Editing a minibinder against an E. coli EIIB protein

The target was the N,N'-diacetylchitobiose-specific EIIB component of the Escherichia coli PTS system.

Target sequence: MEKKHIYLFCSAGMSTSLLVSKMRAQAEKYEVPVIIEAFPETLAGEKGQNADVVLLGPQIAYMLPEIQRLLPNKPVEVIDSLLYGKVDGLGVLKAAVAAIKKAAAN

Starting binder: MSEVIRRFVYVAAGNPEFNDEVQAAIRDLHNAYRRSGLTVEEYMAVVRAAFEEELPDASADARASFESHLEDFEHIAELMSIFDDQ

Computed backbone of the complex, before any changes:
């Protein structure tokens, strides 16, 4: 089974580790074949090449145009600030899947 | 009524935890859903109708347990939508 790669990028010192942990827990619970990883924003161009979807923390939303330019063939989305603030792992996981689905339909 | 739906109804109503039996019933329900040609909302309505047919006098706890696992099914249907296996 081919796994999908969901990569998150956020500024250093922000607690994306808890969000990633909650996303992984939901993916494990429902047996969703995904690999979820987080990286510093400076690695977006490098690491994003291997992603099926790139998610940006809301604090780096201003980087969206630059990251889209670096990754023109990847879906890139800013994480909804409400989902991020609630640390809603399931909600963010659903958003990632929706972005992958939308990109595949185009 | 399909046996897969009936099994889900009884398993979901009887098991408040997301245990191995619930997981197996949902996996089978999801496979049946994929073959149904219905939207997830339409399929959930069919499953709810089956619950009322089989367990019309269910306790509040059994109803809550069933609804909780129907929500688990809904999440799986959404999350697995990009993994259509031929």
């Amino acid at each position: 089974m081919e796994k999908k790669h969901i990569y998150l990028f956020c500024s250093a010192g922000m607690s994306t580790s808890l969000l990633v942990s909650k996303m992984r827990a939901q993916a494990e619970k429902y047996e969703v074949p995904v690999i979820i990883e987080a990286f510093p924003e400076t690695l977006a161009g490098e690491k994003g090449q291997n992603a099926d979807v790139v998610l940006l923390g809301p604090q780096i939303a201003y980087m969206l145009p630059e990251i889209q330019r670096l990754l023109p063939n990847k879906p890139v989305e800013v994480i909804d600030s409400l989902l991020y603030g609630k640390v809603d792992g399931l909600g963010v996981l659903k958003a990632a899947v929706a972005a992958i689905k939308k990109a595949a339909a185009n | 009524m399909s046996e897969v739906i009936r099994r889900f109804v009884y398993v979901a109503a009887g098991n408040p935890e997301f245990n191995d039996e619930v997981q197996a019933a949902i996996r089978d329900l999801h496979n049946a859903y994929r073959r149904s040609g219905l939207t997830v909302e339409e399929y959930m309505a069919v499953v709810r109708a089956a619950f009322e047919e089989e367990l019309p006098d269910a306790s509040a706890d059994a109803r809550a347990s069933f609804e909780s696992h129907l929500e688990d099914f809904e999440h799986i249907a959404e999350l697995m939508s990009i993994f259509d296996d031929q």

All structures and binding outcomes described here were computed, and none was measured.

The first design combined R27H, E78Q, L79T and I82W. In the starting binder, R27 and E78 formed salt bridges with target E31 and K94, L79 lay against target Y30, V32, L93 and K94, and I82 against target V97, I100 and K101. Predicted binding was greatly reduced, so the start remained the baseline. The binder could not be placed reliably, and no single edit could be blamed.

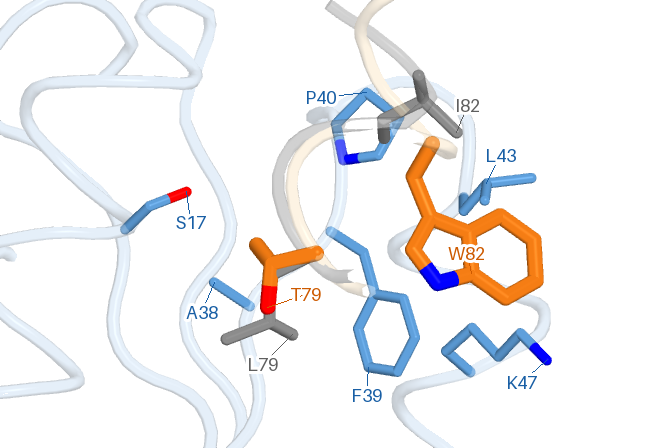
I82W and L79T near target S17, F39, P40 and L43, with the old binder laid onto the new pose, old side chains gray, new ones orange and target residues blue. Here and below, any dashes link polar atoms that lie close in one sampled model; the description keeps to bonds found in a majority of the models.

F83D replaced a binder ring that rested on target K4, V32 and P33. The modelled interaction got much weaker. The aspartate only grazed P33, and a new salt bridge from binder D84 to target K101 came with the loss of the one from binder R27. A short, charged side chain was probably poor cover for this largely nonpolar patch.

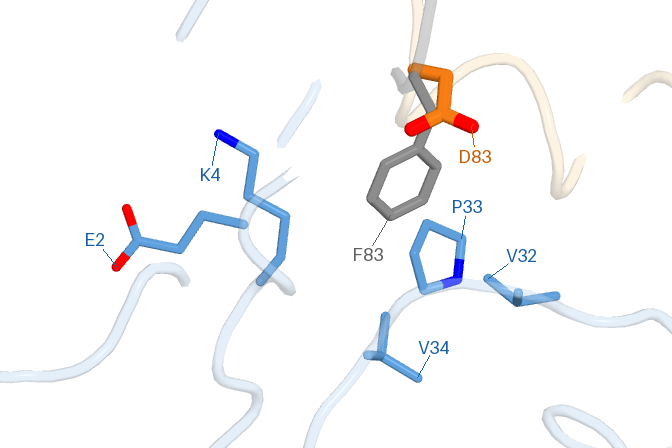
F83D beside target K4, V32 and P33.

L79I moved the branch point of the binder side chain lying among target Y30, V32, L93 and K94. Predicted affinity decreased sharply. Isoleucine no longer reached Y30, and binder H75 stopped leaning on target K94. Since the two isomers are similarly hydrophobic, the site appeared to select for shape.

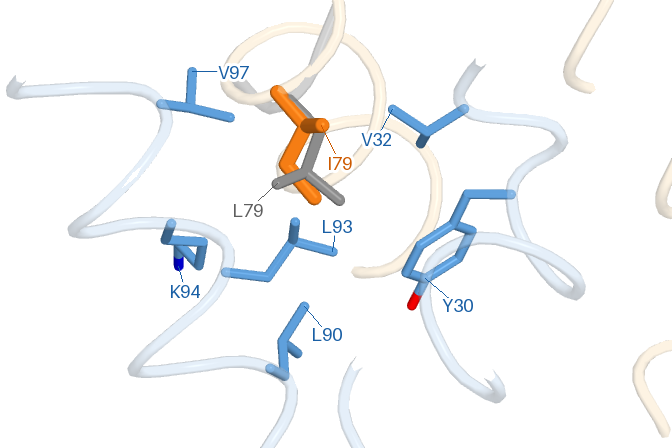
L79I among target Y30, V32, L93 and K94.

Next came H75N with I82V. Binder H75 touched target Y30, L90 and K94 and hydrogen-bonded to that lysine, while I82 met target V97, I100 and K101. Predicted binding was essentially unchanged, and the baseline stayed. Asparagine gave up L90 but added a hydrogen bond to Y30, and valine kept isoleucine's partners. The edits might each have been neutral, or might have cancelled.

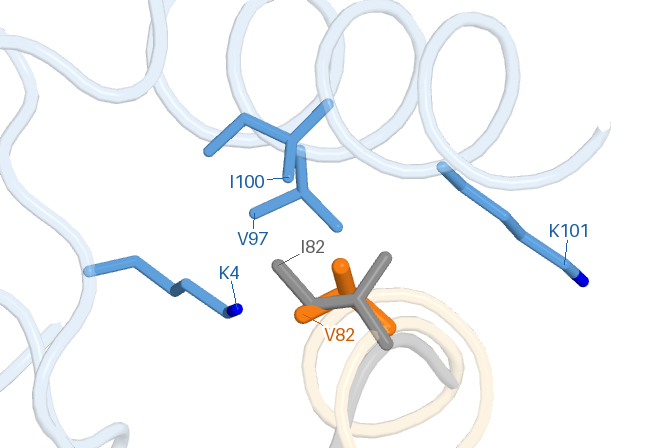
I82V beside target V97, I100 and K101.

I82P put proline into the binder's fourth helix, where isoleucine faced target V97, I100 and K101. This design underperformed in silico. Contact with I100 disappeared, as did the salt bridge from binder R27, although binder S81 gained a hydrogen bond to target K101. Proline has less reach and no backbone amide hydrogen, so it may have compromised both the packing and the helix.

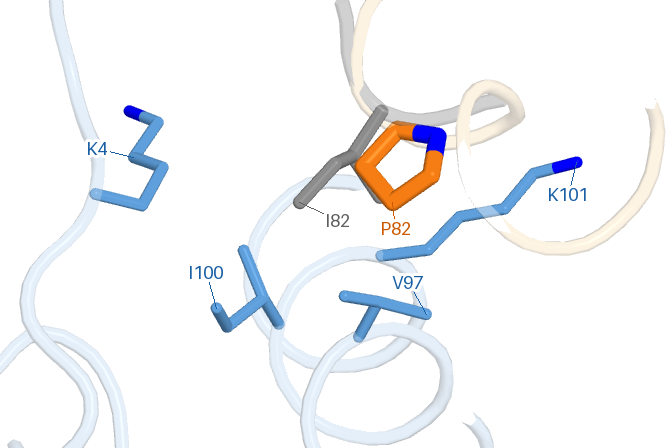
I82P beside target V97, I100 and K101.

I82E and F83M together altered the binder's neighboring contacts with target V97, I100 and K101 and with target K4, V32 and P33. The pair was predicted to be very harmful. No dependable arrangement of the complex emerged. A carboxylate against nonpolar side chains was a plausible cause, but its effect could not be separated from losing the ring.

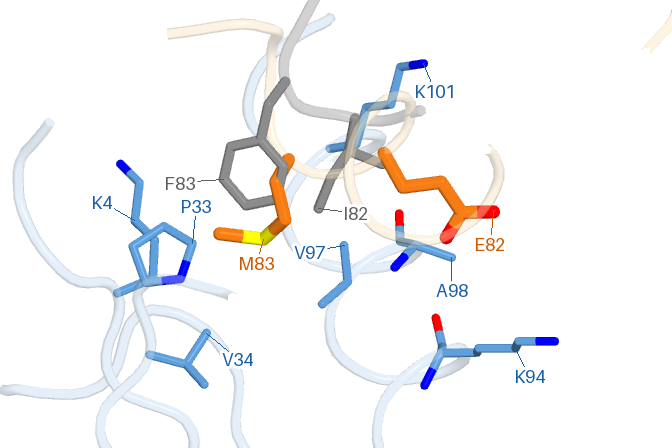
F83M and I82E near target K4, P33, V97 and K101, with the old binder superimposed on the new pose.

H75Q exchanged the binder histidine beside target Y30, L90 and K94 for a flexible amide. Predicted affinity decreased. Glutamine still touched Y30 and hydrogen-bonded to K94, but no longer nestled against L90 or K94. It apparently surrendered packing without adding a polar contact in return.

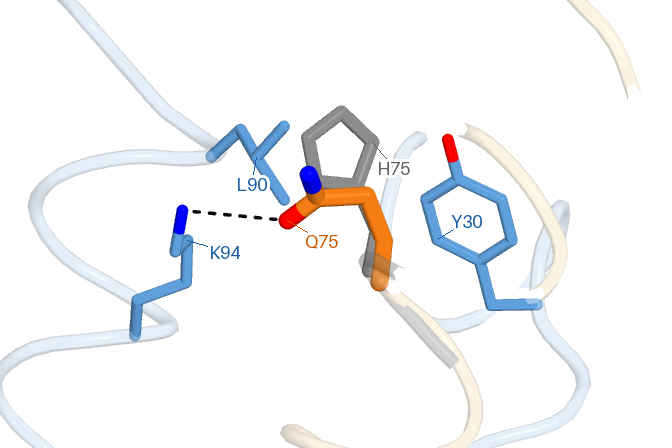
H75Q with target Y30, L90 and K94.

Another design carried D72I, I76V, L79M and I82Q. Binder D72 formed a salt bridge with target K29 and a hydrogen bond with target Y30, I76 touched that same tyrosine, and L79 and I82 covered the target's nonpolar surface around L93 and V97. The modelled interaction became far weaker. The pose was too uncertain to interpret, though removing a charge pair while making a hydrophobic contact polar could have contributed.

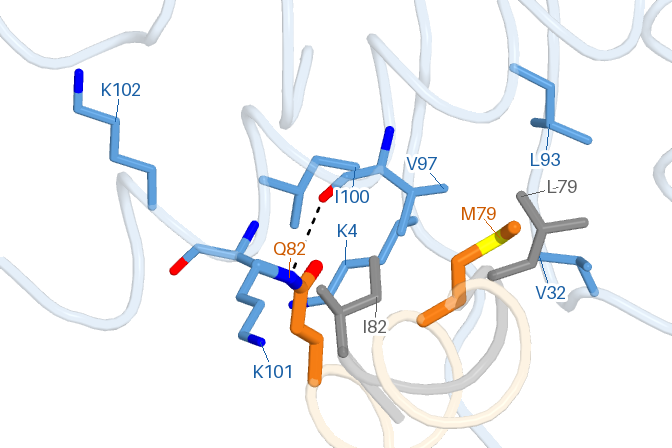
I82Q and L79M near target V32, L93, V97 and I100.

D85S changed a binder loop residue that had no lasting contact with the target. The edit was predicted to be harmless, with no real gain, and was not kept. Serine found no stable partner either, which probably explained the indifference.

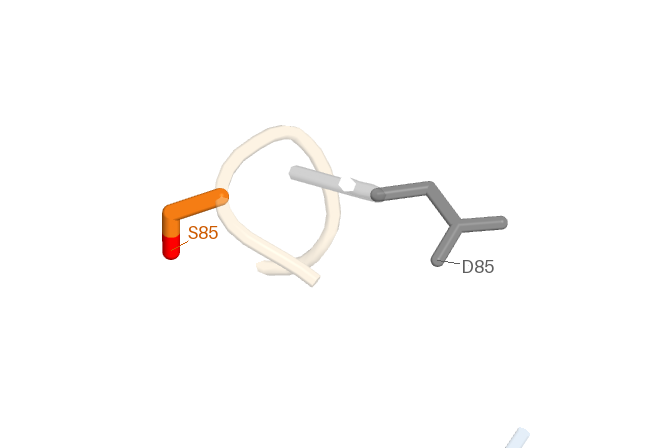
D85S, with the old binder laid onto the new pose and no target residue close enough to draw.

H75N was then made alone, replacing the binder histidine that contacted target Y30, L90 and K94. Predicted binding improved, and this became the baseline. Asparagine let go of L90 but both touched and hydrogen-bonded to Y30 and K94. Being shorter than glutamine, it seemed to hold its amide at a better distance to link them. The result also suggested that I82V had offset this benefit earlier.

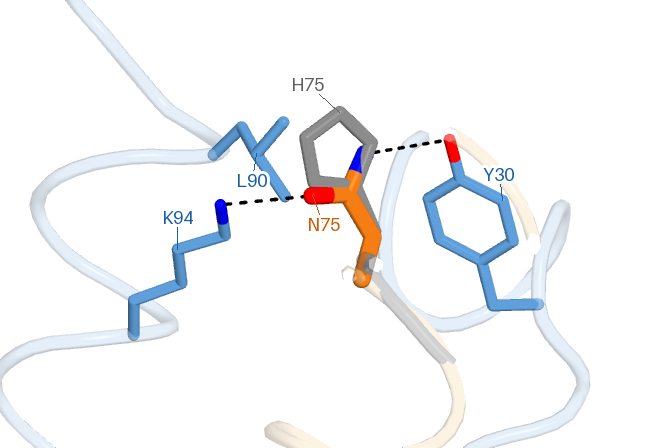
H75N with target Y30, L90 and K94.

On that background came N75D, L79Q, M80W and I82N. Binder N75 linked target Y30 and K94, M80 lay on target V32 and P33, and L79 and I82 occupied the patches around target L93 and V97. The design underperformed badly in silico and was dropped. No trustworthy pose was available, but replacing two hydrophobic anchors with amides was a likely contributor.

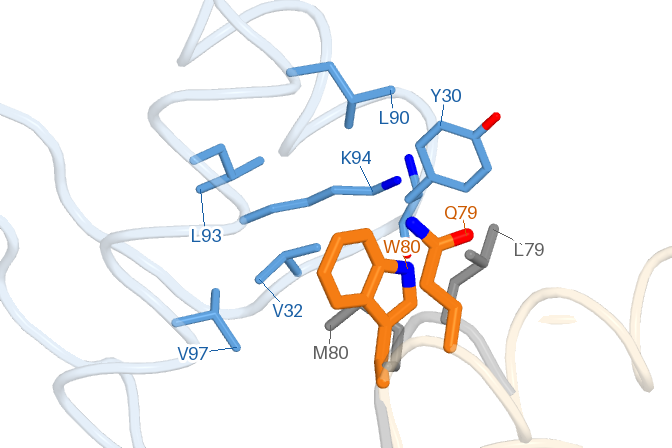
L79Q and M80W near target Y30, V32, L93 and K94, with the old binder overlaid on the new pose.

M80K and F83W changed binder residues that touched target V32 and P33, and target K4 and P33, respectively. Predicted affinity held about level, and neither edit was retained. Lysine hydrogen-bonded to the target backbone at Y30 and E31. Tryptophan spread over target M1, K4, V32 and P33 and bonded to the E2 backbone. These gains may have been balanced by losing methionine's packing and the contact between binder I82 and target K101.

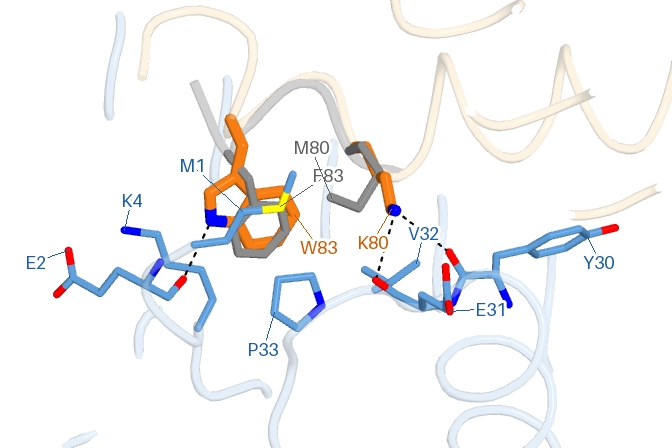
F83W and M80K with target M1, E2, K4, Y30, E31 and P33.

Q23M, V40L and E53R, at binder positions with no persistent target contact in the baseline, were combined with N75H, which restored histidine between target Y30 and K94. Predicted binding was about the same, so the baseline stood. Histidine regained target L90 but lost the Y30 hydrogen bond, and binder L79 slipped off that tyrosine. Binder M23 reached target Y30 and E31, and binder R27 bonded to the E31 backbone, perhaps compensating.

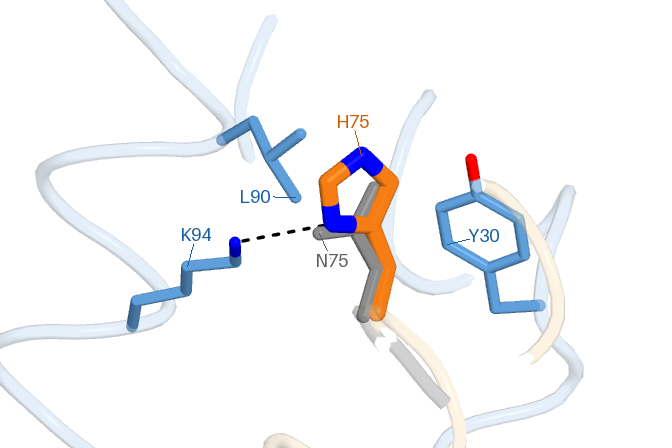
N75H with target Y30, L90 and K94.

D85S was tried again, now alongside binder N75, with the loop aspartate still lacking a regular target partner. The modelled interaction was about as strong as before, and the edit was left behind. Serine again stayed unengaged. Elsewhere, binder Q23 gained a hydrogen bond to the target K29 backbone while binder S81 lost touch with target K101, to no evident net effect.

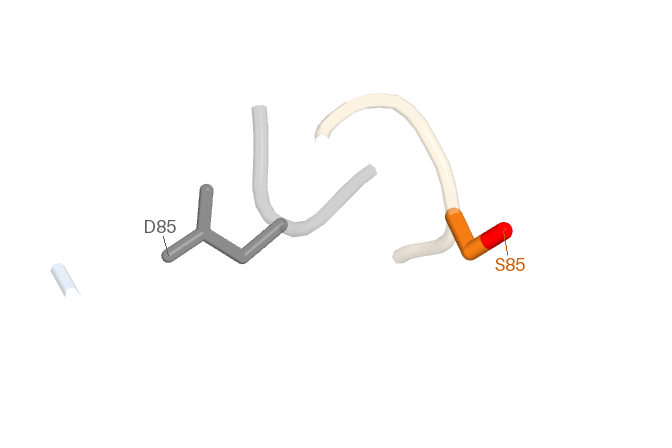
D85S, with the old binder overlaid on the new pose and no target residue near enough to show.

V40L was paired with I76M. Binder V40, in the third helix, made no sustained target contact, whereas I76 leaned on target Y30. This design outperformed the baseline in silico, and both edits were carried forward. Methionine stayed on Y30 and L40 remained without a target partner. Binder Q23 picked up target E31 and the K29 backbone, while binder F18 left Y30. A more flexible side chain may have let the interface settle, but neither edit was tested alone.

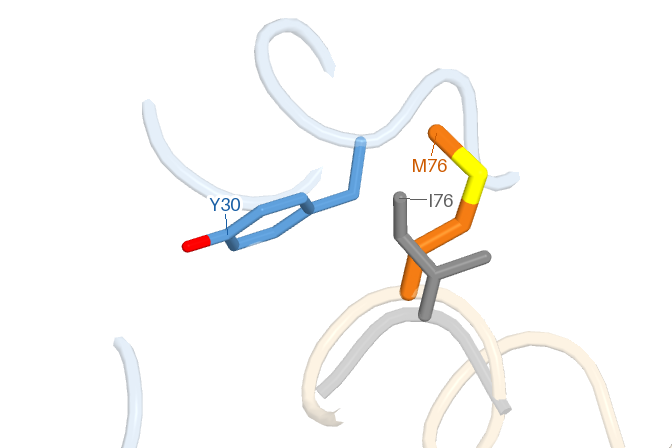
I76M against target Y30.

F18D, R27K, D72L and I82F followed. Binder F18 touched target K29, R27 paired with target E31, D72 held target K29 and Y30, and I82 met target K4, V97, I100 and K101. Predicted affinity decreased steeply, and the baseline was kept. D18 and K27 made salt bridges to target K29 and E31, but L72 only brushed its former partners, and binder N75 lost its hydrogen bond to Y30. F82 traded target V97 for A104. Disrupted polar contacts around Y30 and an oversized residue at binder position 82 were both plausible causes.

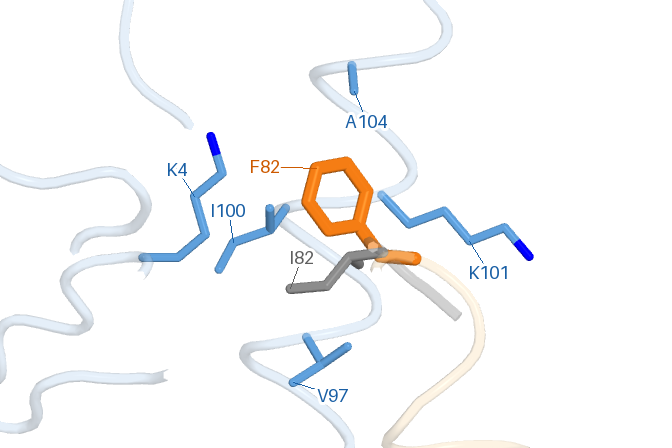
I82F with target K4, V97, I100, K101 and A104.

G14A and S65A, at binder positions without stable target contacts, came with M76K and I82V. Binder M76 rested on target Y30, and I82 on target K4, V97, I100 and K101. Predicted binding improved slightly, and all four edits were kept. Lysine still lay along Y30 and added a hydrogen bond to its backbone, while valine preserved isoleucine's contacts. The new bond or alanine's preference for helices might have helped, though the contributions were not separable.

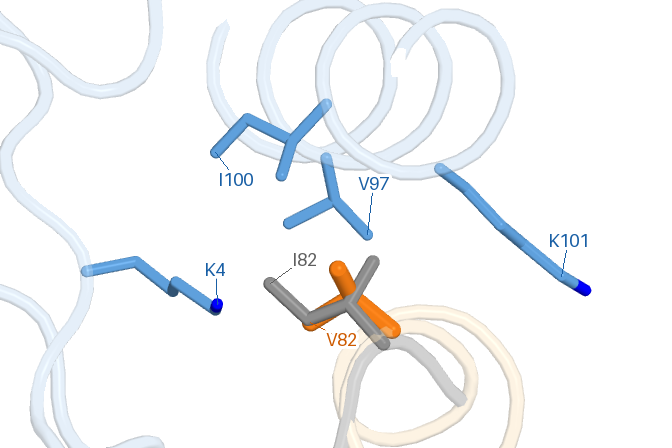
I82V with target K4, V97, I100 and K101.

That design was the best overall, differing from the start by G14A, V40L, S65A, H75N, I76K and I82V. It far outperformed the starting binder in silico, and its interface was predicted with confidence.

Final binder: MSEVIRRFVYVAAANPEFNDEVQAAIRDLHNAYRRSGLTLEEYMAVVRAAFEEELPDASADARAAFESHLEDFENKAELMSVFDDQ

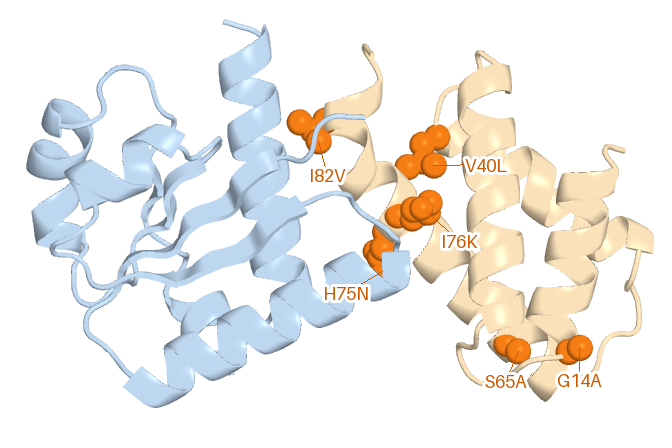
The final complex, with the target pale blue, the binder pale orange and side chains that differ from the start as orange spheres.

The predictions favored a binder helix with closely fitted hydrophobic side chains toward its end. That meant leucine at 79 against target Y30, V32, L93 and K94, isoleucine or valine at 82 against target V97, I100 and K101, and an aromatic ring at 83 over target K4 and P33. Methionine at 80 covered target V32 and P33, although lysine was tolerated there alongside W83.

Around this core, they favored polar partners. Asparagine at binder position 75, linking target Y30 and K94, was the only edit predicted to help on its own. The best designs also had a long, flexible residue at 76 along target Y30, and kept binder D72, R27 and E78 paired with target K29, E31 and K94. The predictions argued against isoleucine at 79, proline at 82, aspartate at 83 and glutamine at 75. Less certainly, because those edits came in groups, they also disfavored polar residues at 79 or 82, large rings at 82 and hydrophobic replacements for D72.